Researcher: The binder covers a surface of helices, strand edge and loops on a RadC-like JAB domain-containing protein from Microbacteriaceae.

The target sequence is: MVLHSLRASSYEATAGAQHGGMTSLEADELRQIPLDSDAAVQARVEHLIGAACRRQWWMLLLDEAGRQIPLIIPMADYPKTPNGGAAGLLAARVAETVYETGAAQAIFVWERPGGHRVSHLDRSWARALAAACADAGVSVRAQLISHDDGVRWVAPDDLL

The starting 64-residue minibinder is: MLIAVFYIDFETDKSKIITDKDIESIKDNGDGTVTVTDKDGDKVTVEIDIIDGFKVISPYKIDN

This is the structural model for those sequences.
Amino acid sequence: MVLHSLRASSYEATAGAQHGGMTSLEADELRQIPLDSDAAVQARVEHLIGAACRRQWWMLLLDEAGRQIPLIIPMADYPKTPNGGAAGLLAARVAETVYETGAAQAIFVWERPGGHRVSHLDRSWARALAAACADAGVSVRAQLISHDDGVRWVAPDDLL
Amino acid sequence: MLIAVFYIDFETDKSKIITDKDIESIKDNGDGTVTVTDKDGDKVTVEIDIIDGFKVISPYKIDN
């Protein structure tokens, strides 16, 4: 199942429907559903992103009601490990995006090749970004890993 | 249209964000990209794609 159908030829046939009418019926239904449980968040990330086919960071945004704001921001060119400034730079851009979109919370997805276990590298980035976001006043609803076989939740204990 | 566009170059520590209040113009390039010009004349080209009605806005690398 092609779960990262961005720019991919397997994107739904309606992908050729252009930018006009971008609020499809399915999209309206997805936006109306609050993500008010961890299971709902995981299911949404599995639906939109799914198993890894590249190395890419993703940000999804939720409003005050827990509904997904219809703007997703990917970024592929982040370093293998966070340095002292990299997570801060990213968190600052996240904070401004949250403010400008009227979001209440952000969700981060770390898509990368590999297995379902949280690696040392996964932990270093997830911990650094969570800390930098807390310093910037950003509420992080969840972090997840998109790996070869699906999507895995990153629990607070994983970041110790 | 709500736009929040950012770009981060982690090798040089350069970063930029352009939001609605800073935008001077928006040009649809006709190829799935949009060039945003801010009030200082700086330009950022972004790729916009659609997944299930969600806009996916990713920084497009711009030659110097």
């Amino acid at each position: 199942m092609v779960l990262h159908s961005l720019r991919a030829s397997s994107y739904e046939a309606t992908a050729g429907a252009q930018h006009g009418g971008m609020t499809s019926l399915e999209a309206d239904e997805l936006r109306q559903i609050p993500l008010d449980s961890d299971a709902a968040v995981q299911a949404r990330v599995e639906h939109l992103i799914g198993a890894a086919c590249r190395r890419q960071w993703w940000m999804l945004l939720l409003d005050e009601a827990g509904r997904q704001i219809p703007l997703i921001i990917p970024m592929a060119d982040y370093p293998k490990t966070p340095n002292g400034g990299a997570a801060g730079l990213l968190a600052a851009r996240v904070a401004e995006t949250v403010y400008e979109t009227g979001a209440a919370q952000a969700i981060f997805v770390w898509e990368r090749p590999g297995g379902h276990r949280v690696s040392h590298l996964d932990r270093s980035w997830a911990r650094a970004l969570a800390a930098a976001c807390a310093d910037a006043g950003v509420s992080v609803r969840a972090q997840l890993i998109s790996h070869d076989d699906g999507v895995r939740w990153v629990a607070p204990d994983d970041l110790l | 249209m709500l736009i929040a566009v950012f770009y981060i170059d982690f090798e040089t520590d350069k970063s930029k964000i352009i939001t609605d209040k800073d935008i001077e113009s928006i040009k649809d390039n006709g190829d799935g990209t949009v060039t945003v010009t801010d009030k200082d004349g700086d330009k950022v080209t972004v790729e916009i794609d659609i997944i299930d009605g969600f806009k996916v806005i990713s920084p497009y690398k711009i030659d110097n």

How does it sit?

Modeller: All structures and outcomes here are computed, not measured. Binder K55 and I57 form backbone hydrogen bonds with target P70 and I72, while binder F6, I8 and F10 cover a largely hydrophobic patch around target M75 and L90. Replacements are always in the binder, and the partners I name are the target's.

Researcher: Taking the start as the current lead, what about I51->R, D52->Q and V56->D?

Modeller: I51 grazes L48, D52 hydrogen-bonds to H47 and rests on L48, and V56 lies against I72 and P74. The mutant is predicted to destabilize the complex and has no reliable pose. A charge against nonpolar I72 may be costly, though any of the three could contribute.

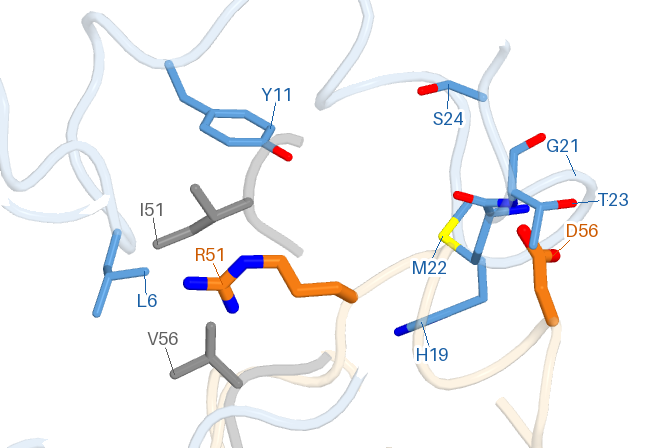
I51->R and V56->D are overlaid on the earlier pose with target L6, Y11 and M22, old side chains in gray, new in orange and target residues in blue. The close-ups each come from a single predicted structure, whose polar contacts are dashed; the text follows the consensus of the predictions, so the two can differ.

Researcher: And K16->H, I17->K, T19->N and E47->A?

Modeller: K16 brushes R93, I17 meets E96, T19 meets E100, and E47 forms a salt bridge with R7. Together these are predicted to destabilize the complex, leaving the pose uncertain. Alanine cannot keep the salt bridge, but that is only one candidate cause.

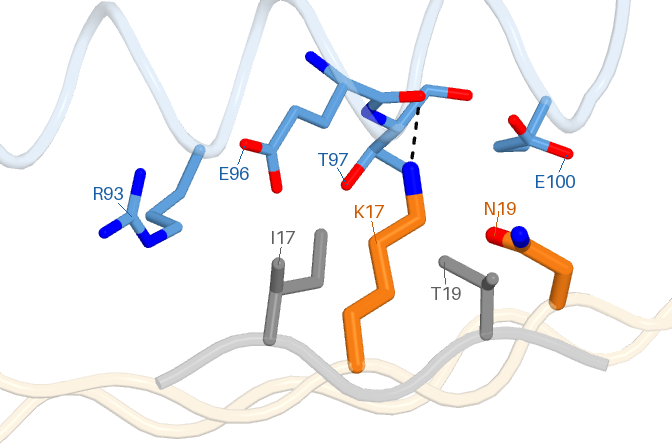
I17->K and T19->N are shown with target R93, E96 and E100.

Researcher: What do L2->F, F6->Y, I50->V and D52->M do?

Modeller: L2 contacts T101, F6 sits among W57, I73, L90 and R93, I50 grazes Y11, and D52 bonds to H47. Strong destabilization is predicted, with no dependable pose. Burying a tyrosine hydroxyl or losing the H47 bond might be responsible.

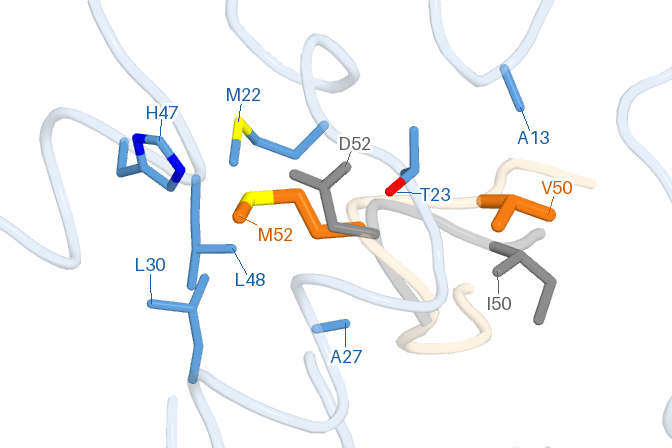
D52->M and I50->V are shown with target M22, H47 and L48.

Researcher: What about T19->N alone?

Modeller: T19 rests against E100. This replacement is predicted to destabilize the complex by itself, and no clear pose emerges. Branched threonine favors strands more than asparagine does, so it may support both the binder's strand and the contact.

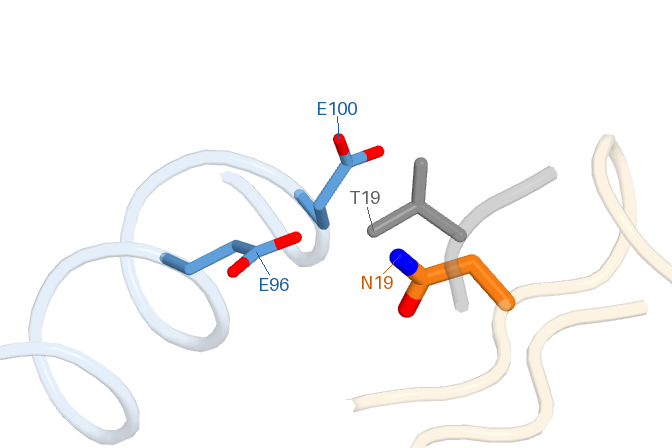
T19->N is shown with target E96 and E100.

Researcher: How about S15->T with I48->V?

Modeller: S15 lies against R93 and hydrogen-bonds to it; I48 has no consistent partner. Conservative as they look, the pair is predicted to destabilize the complex greatly, with no trustworthy pose. An added methyl could misalign the hydroxyl, or valine could underfill the binder's core.

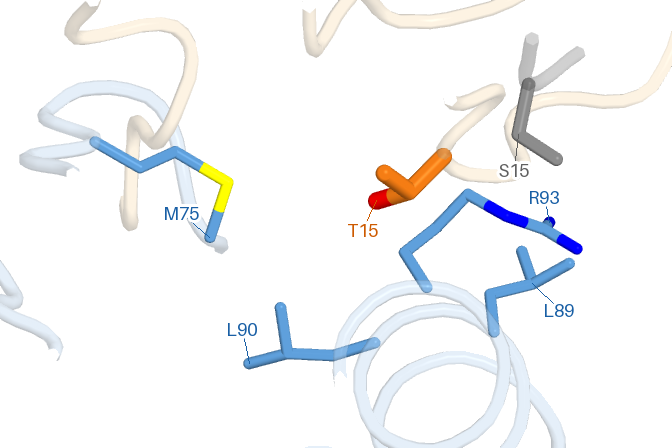
S15->T is overlaid on the earlier pose with target L89, L90 and R93.

Researcher: And A4->L, F6->I, E47->P and F54->Y?

Modeller: A4 skims I73, T97 and T101, F6 adjoins W57, and E47 pairs with R7. F54 nestles among L30, R31, L48 and the stretch from Q68 to I72. The prediction is a less stable complex without a settled pose. Proline may disrupt the strand, and tyrosine's hydroxyl may not suit that enclosed site.

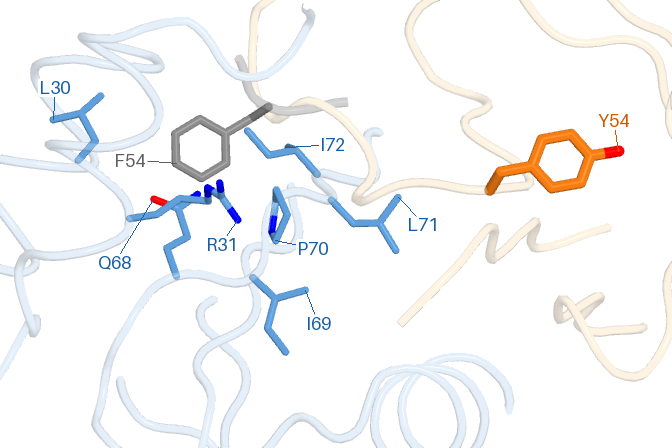
F54->Y is overlaid on the earlier pose with target L30, R31 and I72.

Researcher: What happens with M1->E and I3->L?

Modeller: Neither old residue holds a lasting target contact. This mutant is predicted to stabilize the complex and becomes the current lead. The pose shifts and binder L3 reaches L71, while E1 has no regular partner. The added hydrophobic contact plausibly helps, although neither replacement is isolated.

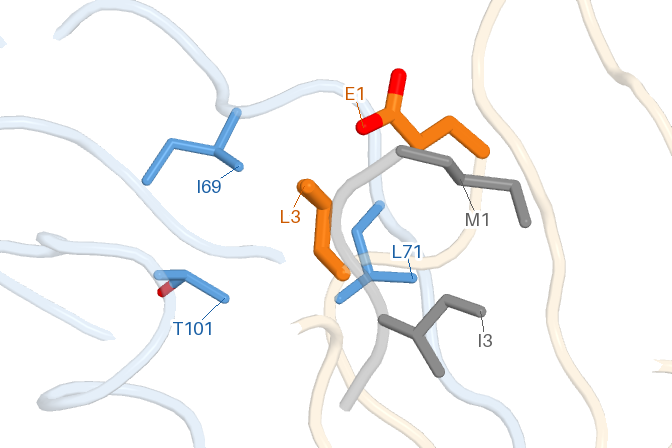
I3->L and M1->E are shown with target I69, L71 and T101.

Researcher: On that lead, what about F6->M?

Modeller: F6 presses against W57, I73, L90 and R93. Methionine is predicted to stabilize the complex greatly, so it is carried forward. It keeps these partners except L90, while binder I8 gains M75, F10 gains L89 and I17 gains R93. A flexible, unbranched chain probably lets its neighbors settle closer than a ring or branched isoleucine would.

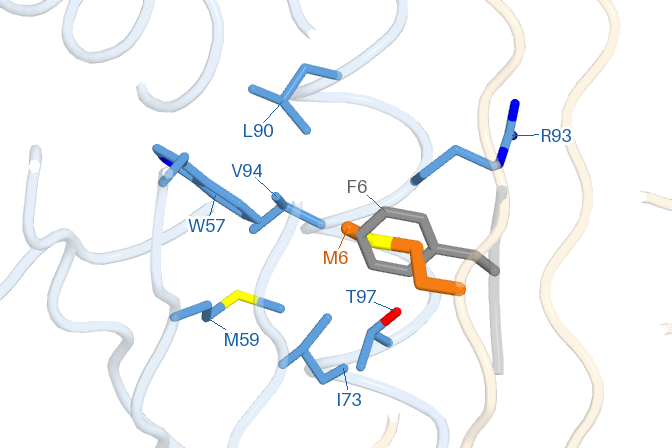
F6->M is shown with target W57, I73, L90 and R93.

Researcher: And D13->N?

Modeller: D13 leans on L89. Predicted stability is essentially unchanged, so the current lead stays. Asparagine keeps that contact, though binder D52 loses one with M22. The charge here seems dispensable.

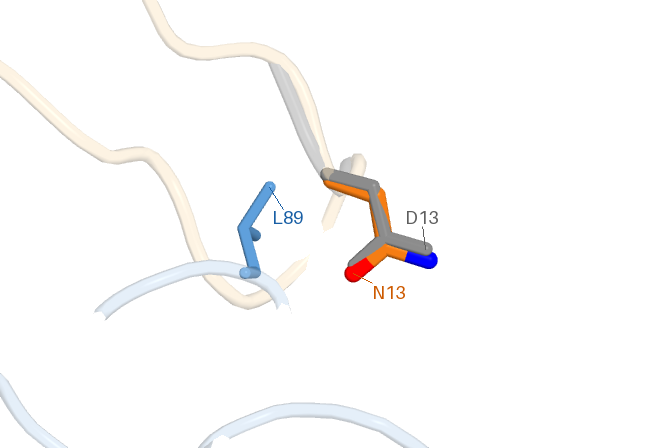
D13->N is shown with target L89.

Researcher: What about A4->V with I57->L?

Modeller: A4 skims L71, I73, T97 and T101; I57 contacts L71 and bonds to the I72 backbone. The mutant is predicted to leave stability about level and is not kept. Both new side chains meet L71 and binder V56 gains W58, but the backbone bond at 57 and the D52 contact with M22 disappear. Gains and losses may cancel.

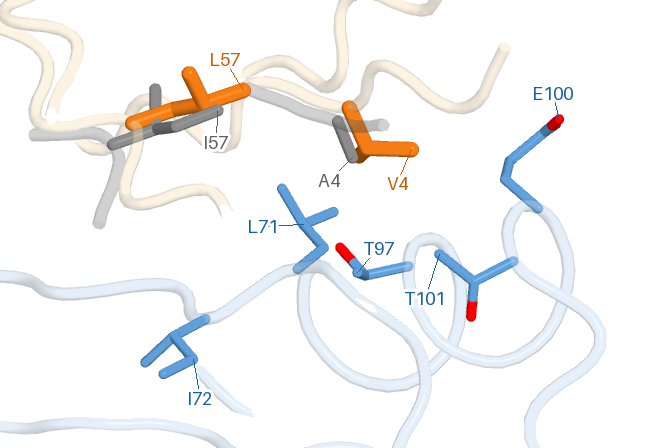
A4->V and I57->L are shown with target L71, I72 and T97.

Researcher: How does D13->F fare?

Modeller: D13 again starts against L89. Phenylalanine is predicted to destabilize the complex severely, and no credible pose remains. Since asparagine is tolerated, the ring's bulk or its effect on the binder's local fold seems likelier than the lost charge. A nearby leucine does not guarantee room for an aromatic.

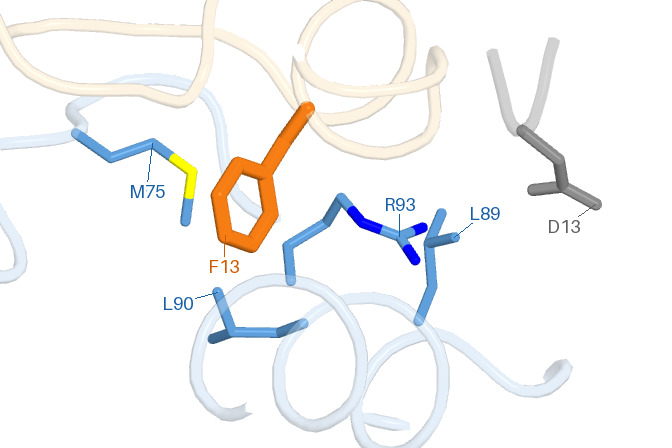
D13->F is overlaid on the earlier pose with target M75, L89 and R93.

Researcher: And M6->I, I8->F, K55->P and S58->R?

Modeller: M6 meets W57, I73 and R93, and I8 meets M75, L89, L90 and R93. K55 bonds to the backbone of P70 and I72, and S58 grazes P74. A much less stable complex is predicted, its pose unresolved. Proline lacks the amide hydrogen needed for strand pairing, and the replacements at 6 and 8 may also fit poorly.

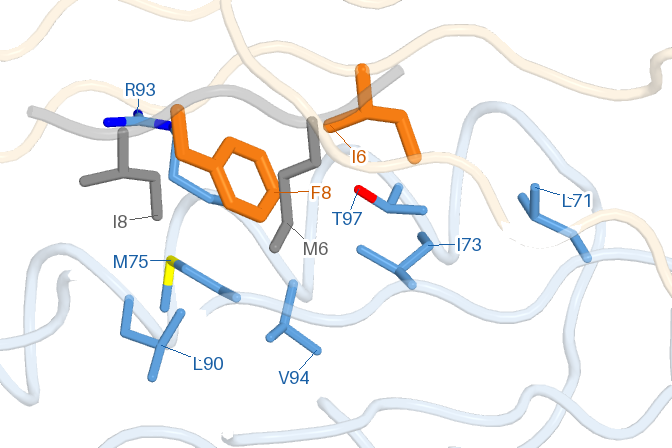
I8->F and M6->I are shown with target I73, M75, L90 and R93.

Researcher: What about A4->L, D13->N, K55->L and Y60->K?

Modeller: A4 only skims the area around L71 and T97, D13 touches L89, K55 pairs with the target strand, and Y60 has no stable partner. These are predicted to stabilize the complex, and all four enter the current lead. L4 sits against L71 and T97, L55 keeps the backbone bonds and adds L71, and N13 retains L89. K60 stays free, and binder I17 loses E100. Covering L71 probably helps, though A4->L also appears in an earlier destabilizing mutant.

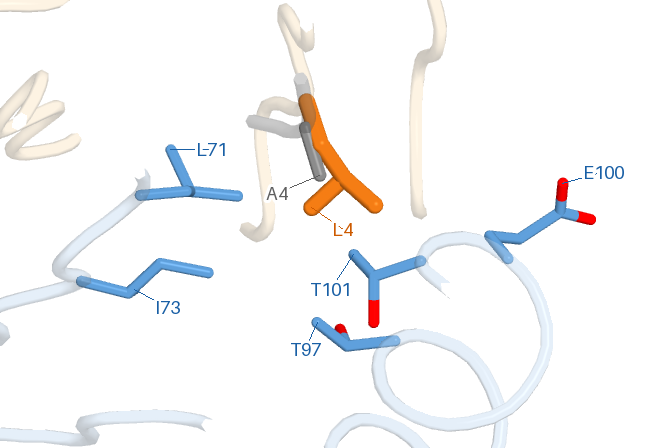
A4->L is shown with target L71, I73 and T97.

Researcher: And T45->V, I51->K and I62->L?

Modeller: Only I51 touches the target, lightly at L48. No appreciable change in stability is predicted, and the lead stands. K51 lies along L48 and hydrogen-bonds to its backbone, but binder L4 loses L71, perhaps offsetting that gain.

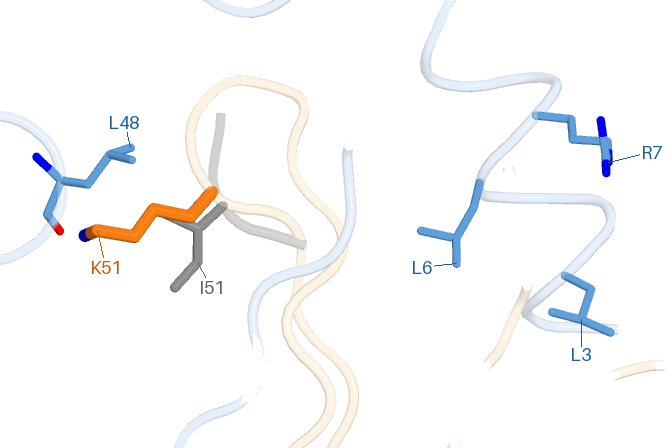
I51->K is shown with target L6, R7 and L48.

Researcher: What do L4->D, I51->M and V56->K do?

Modeller: L4 covers L71 and T97, I51 brushes L48, and V56 contacts I72 and P74. They are predicted to destabilize the complex sharply. The pose shifts: D4 only skims the target, K56 trades I72 for W58, and M51 meets L48 and W58. Binder L2, N13 and L55 lose T101, L89 and L71, respectively. Charges at nonpolar sites are the likely problem, with D4 also near acidic E100.

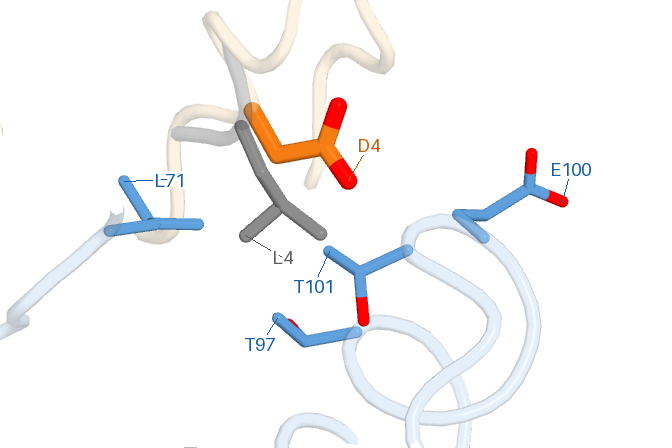
L4->D is shown with target L71, T97 and E100, with the old binder overlaid on the new pose.

Researcher: How about I8->A, D49->P, L55->A and S58->D?

Modeller: I8 lies among M75, L89, L90 and R93, and D49 lacks a regular partner. L55 pairs with the target strand and touches L71, while S58 grazes P74. Here the prediction is major destabilization, without a convincing pose. The alanines remove hydrophobic surface, and proline may distort a binder strand.

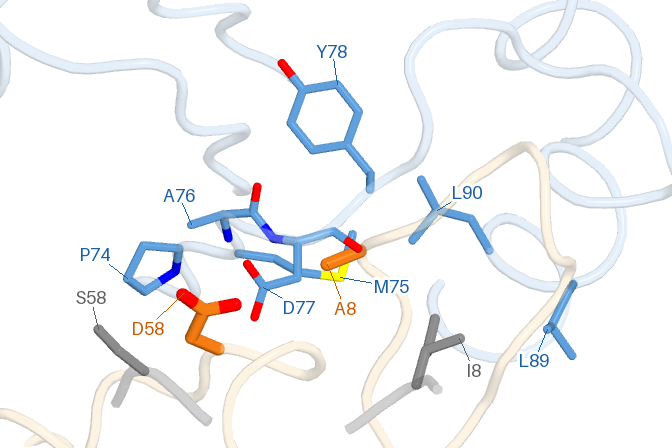
I8->A and S58->D are overlaid on the earlier pose with target P74, M75 and L90.

Researcher: And F10->I, I17->D, D49->M and I57->M?

Modeller: F10 spans M75, Y78, P79, A86, L89 and L90, and I17 meets R93 and E96. D49 is free, and I57 contacts L71 and the I72 backbone. This set is predicted to destabilize the complex heavily, leaving the pose in doubt. Isoleucine may not fill the ring's place, and aspartate could repel E96.

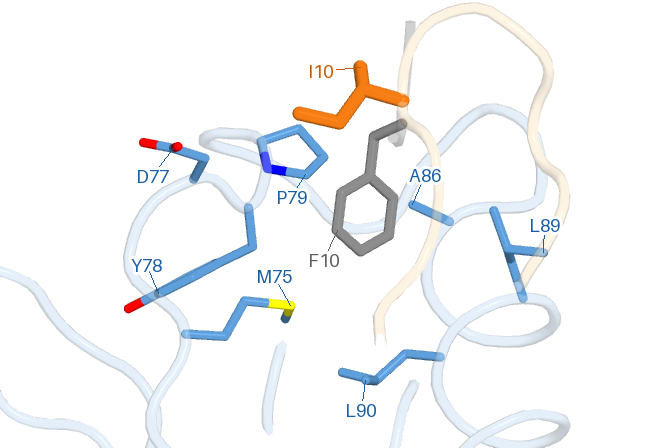
F10->I is overlaid on the earlier pose with target M75, Y78, P79 and L89.

Researcher: What about I51->K, P59->A and D63->V?

Modeller: I51 grazes L48, P59 grazes P74, and D63 has no lasting contact. The mutant is predicted to stabilize the complex and becomes the current lead. K51 rests on L48, A59 and V63 hold no steady contacts, and binder S58 settles against P74. Binder K21 loses a salt bridge to E100, and L55 loses L71. Removing proline might relax the strand, but the contacts do not clearly explain the gain.

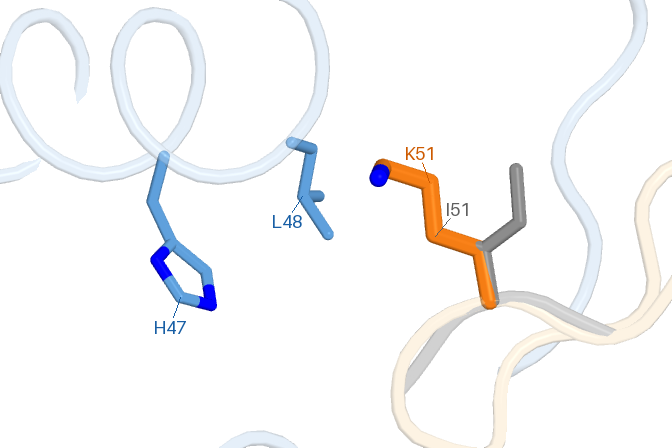
I51->K is shown with target H47 and L48, with the old binder overlaid on the new pose.

Researcher: Which design is best overall?

Modeller: That last lead, which is predicted to form a far more stable complex than the start, with a confidently modelled interface.

Its sequence is: ELLLVMYIDFETNKSKIITDKDIESIKDNGDGTVTVTDKDGDKVTVEIDIKDGFLVISAKKIVN

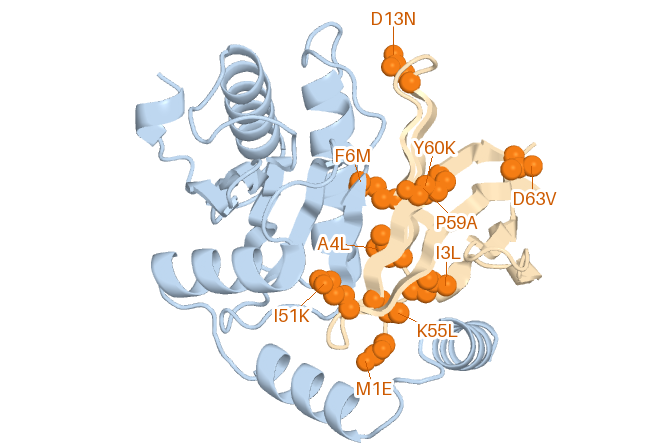
The final complex shows the target in pale blue and the binder in pale orange, with side chains that differ from the start as orange spheres.

Researcher: So what does this target want from a binder?

Modeller: The predictions favor a binder strand whose positions 55 and 57 pair with the backbone of target P70 and I72, with F54 and V56 supplying nonpolar contacts and D52 bonding to target H47. They favor flexible methionine at binder position 6, the clearest single gain, beside I8 and F10 on the hydrophobic patch. Leucine at binder position 4 suits target L71 and T97, and S15, I17 and T19 line the target helix from R93 to E100.

They favor a small polar residue over phenylalanine at binder position 13, and threonine over asparagine at 19. On weaker evidence from combined replacements, they disfavor charges at 4 and 56, proline in the pairing strand, and resizing the side chains at 8 and 10.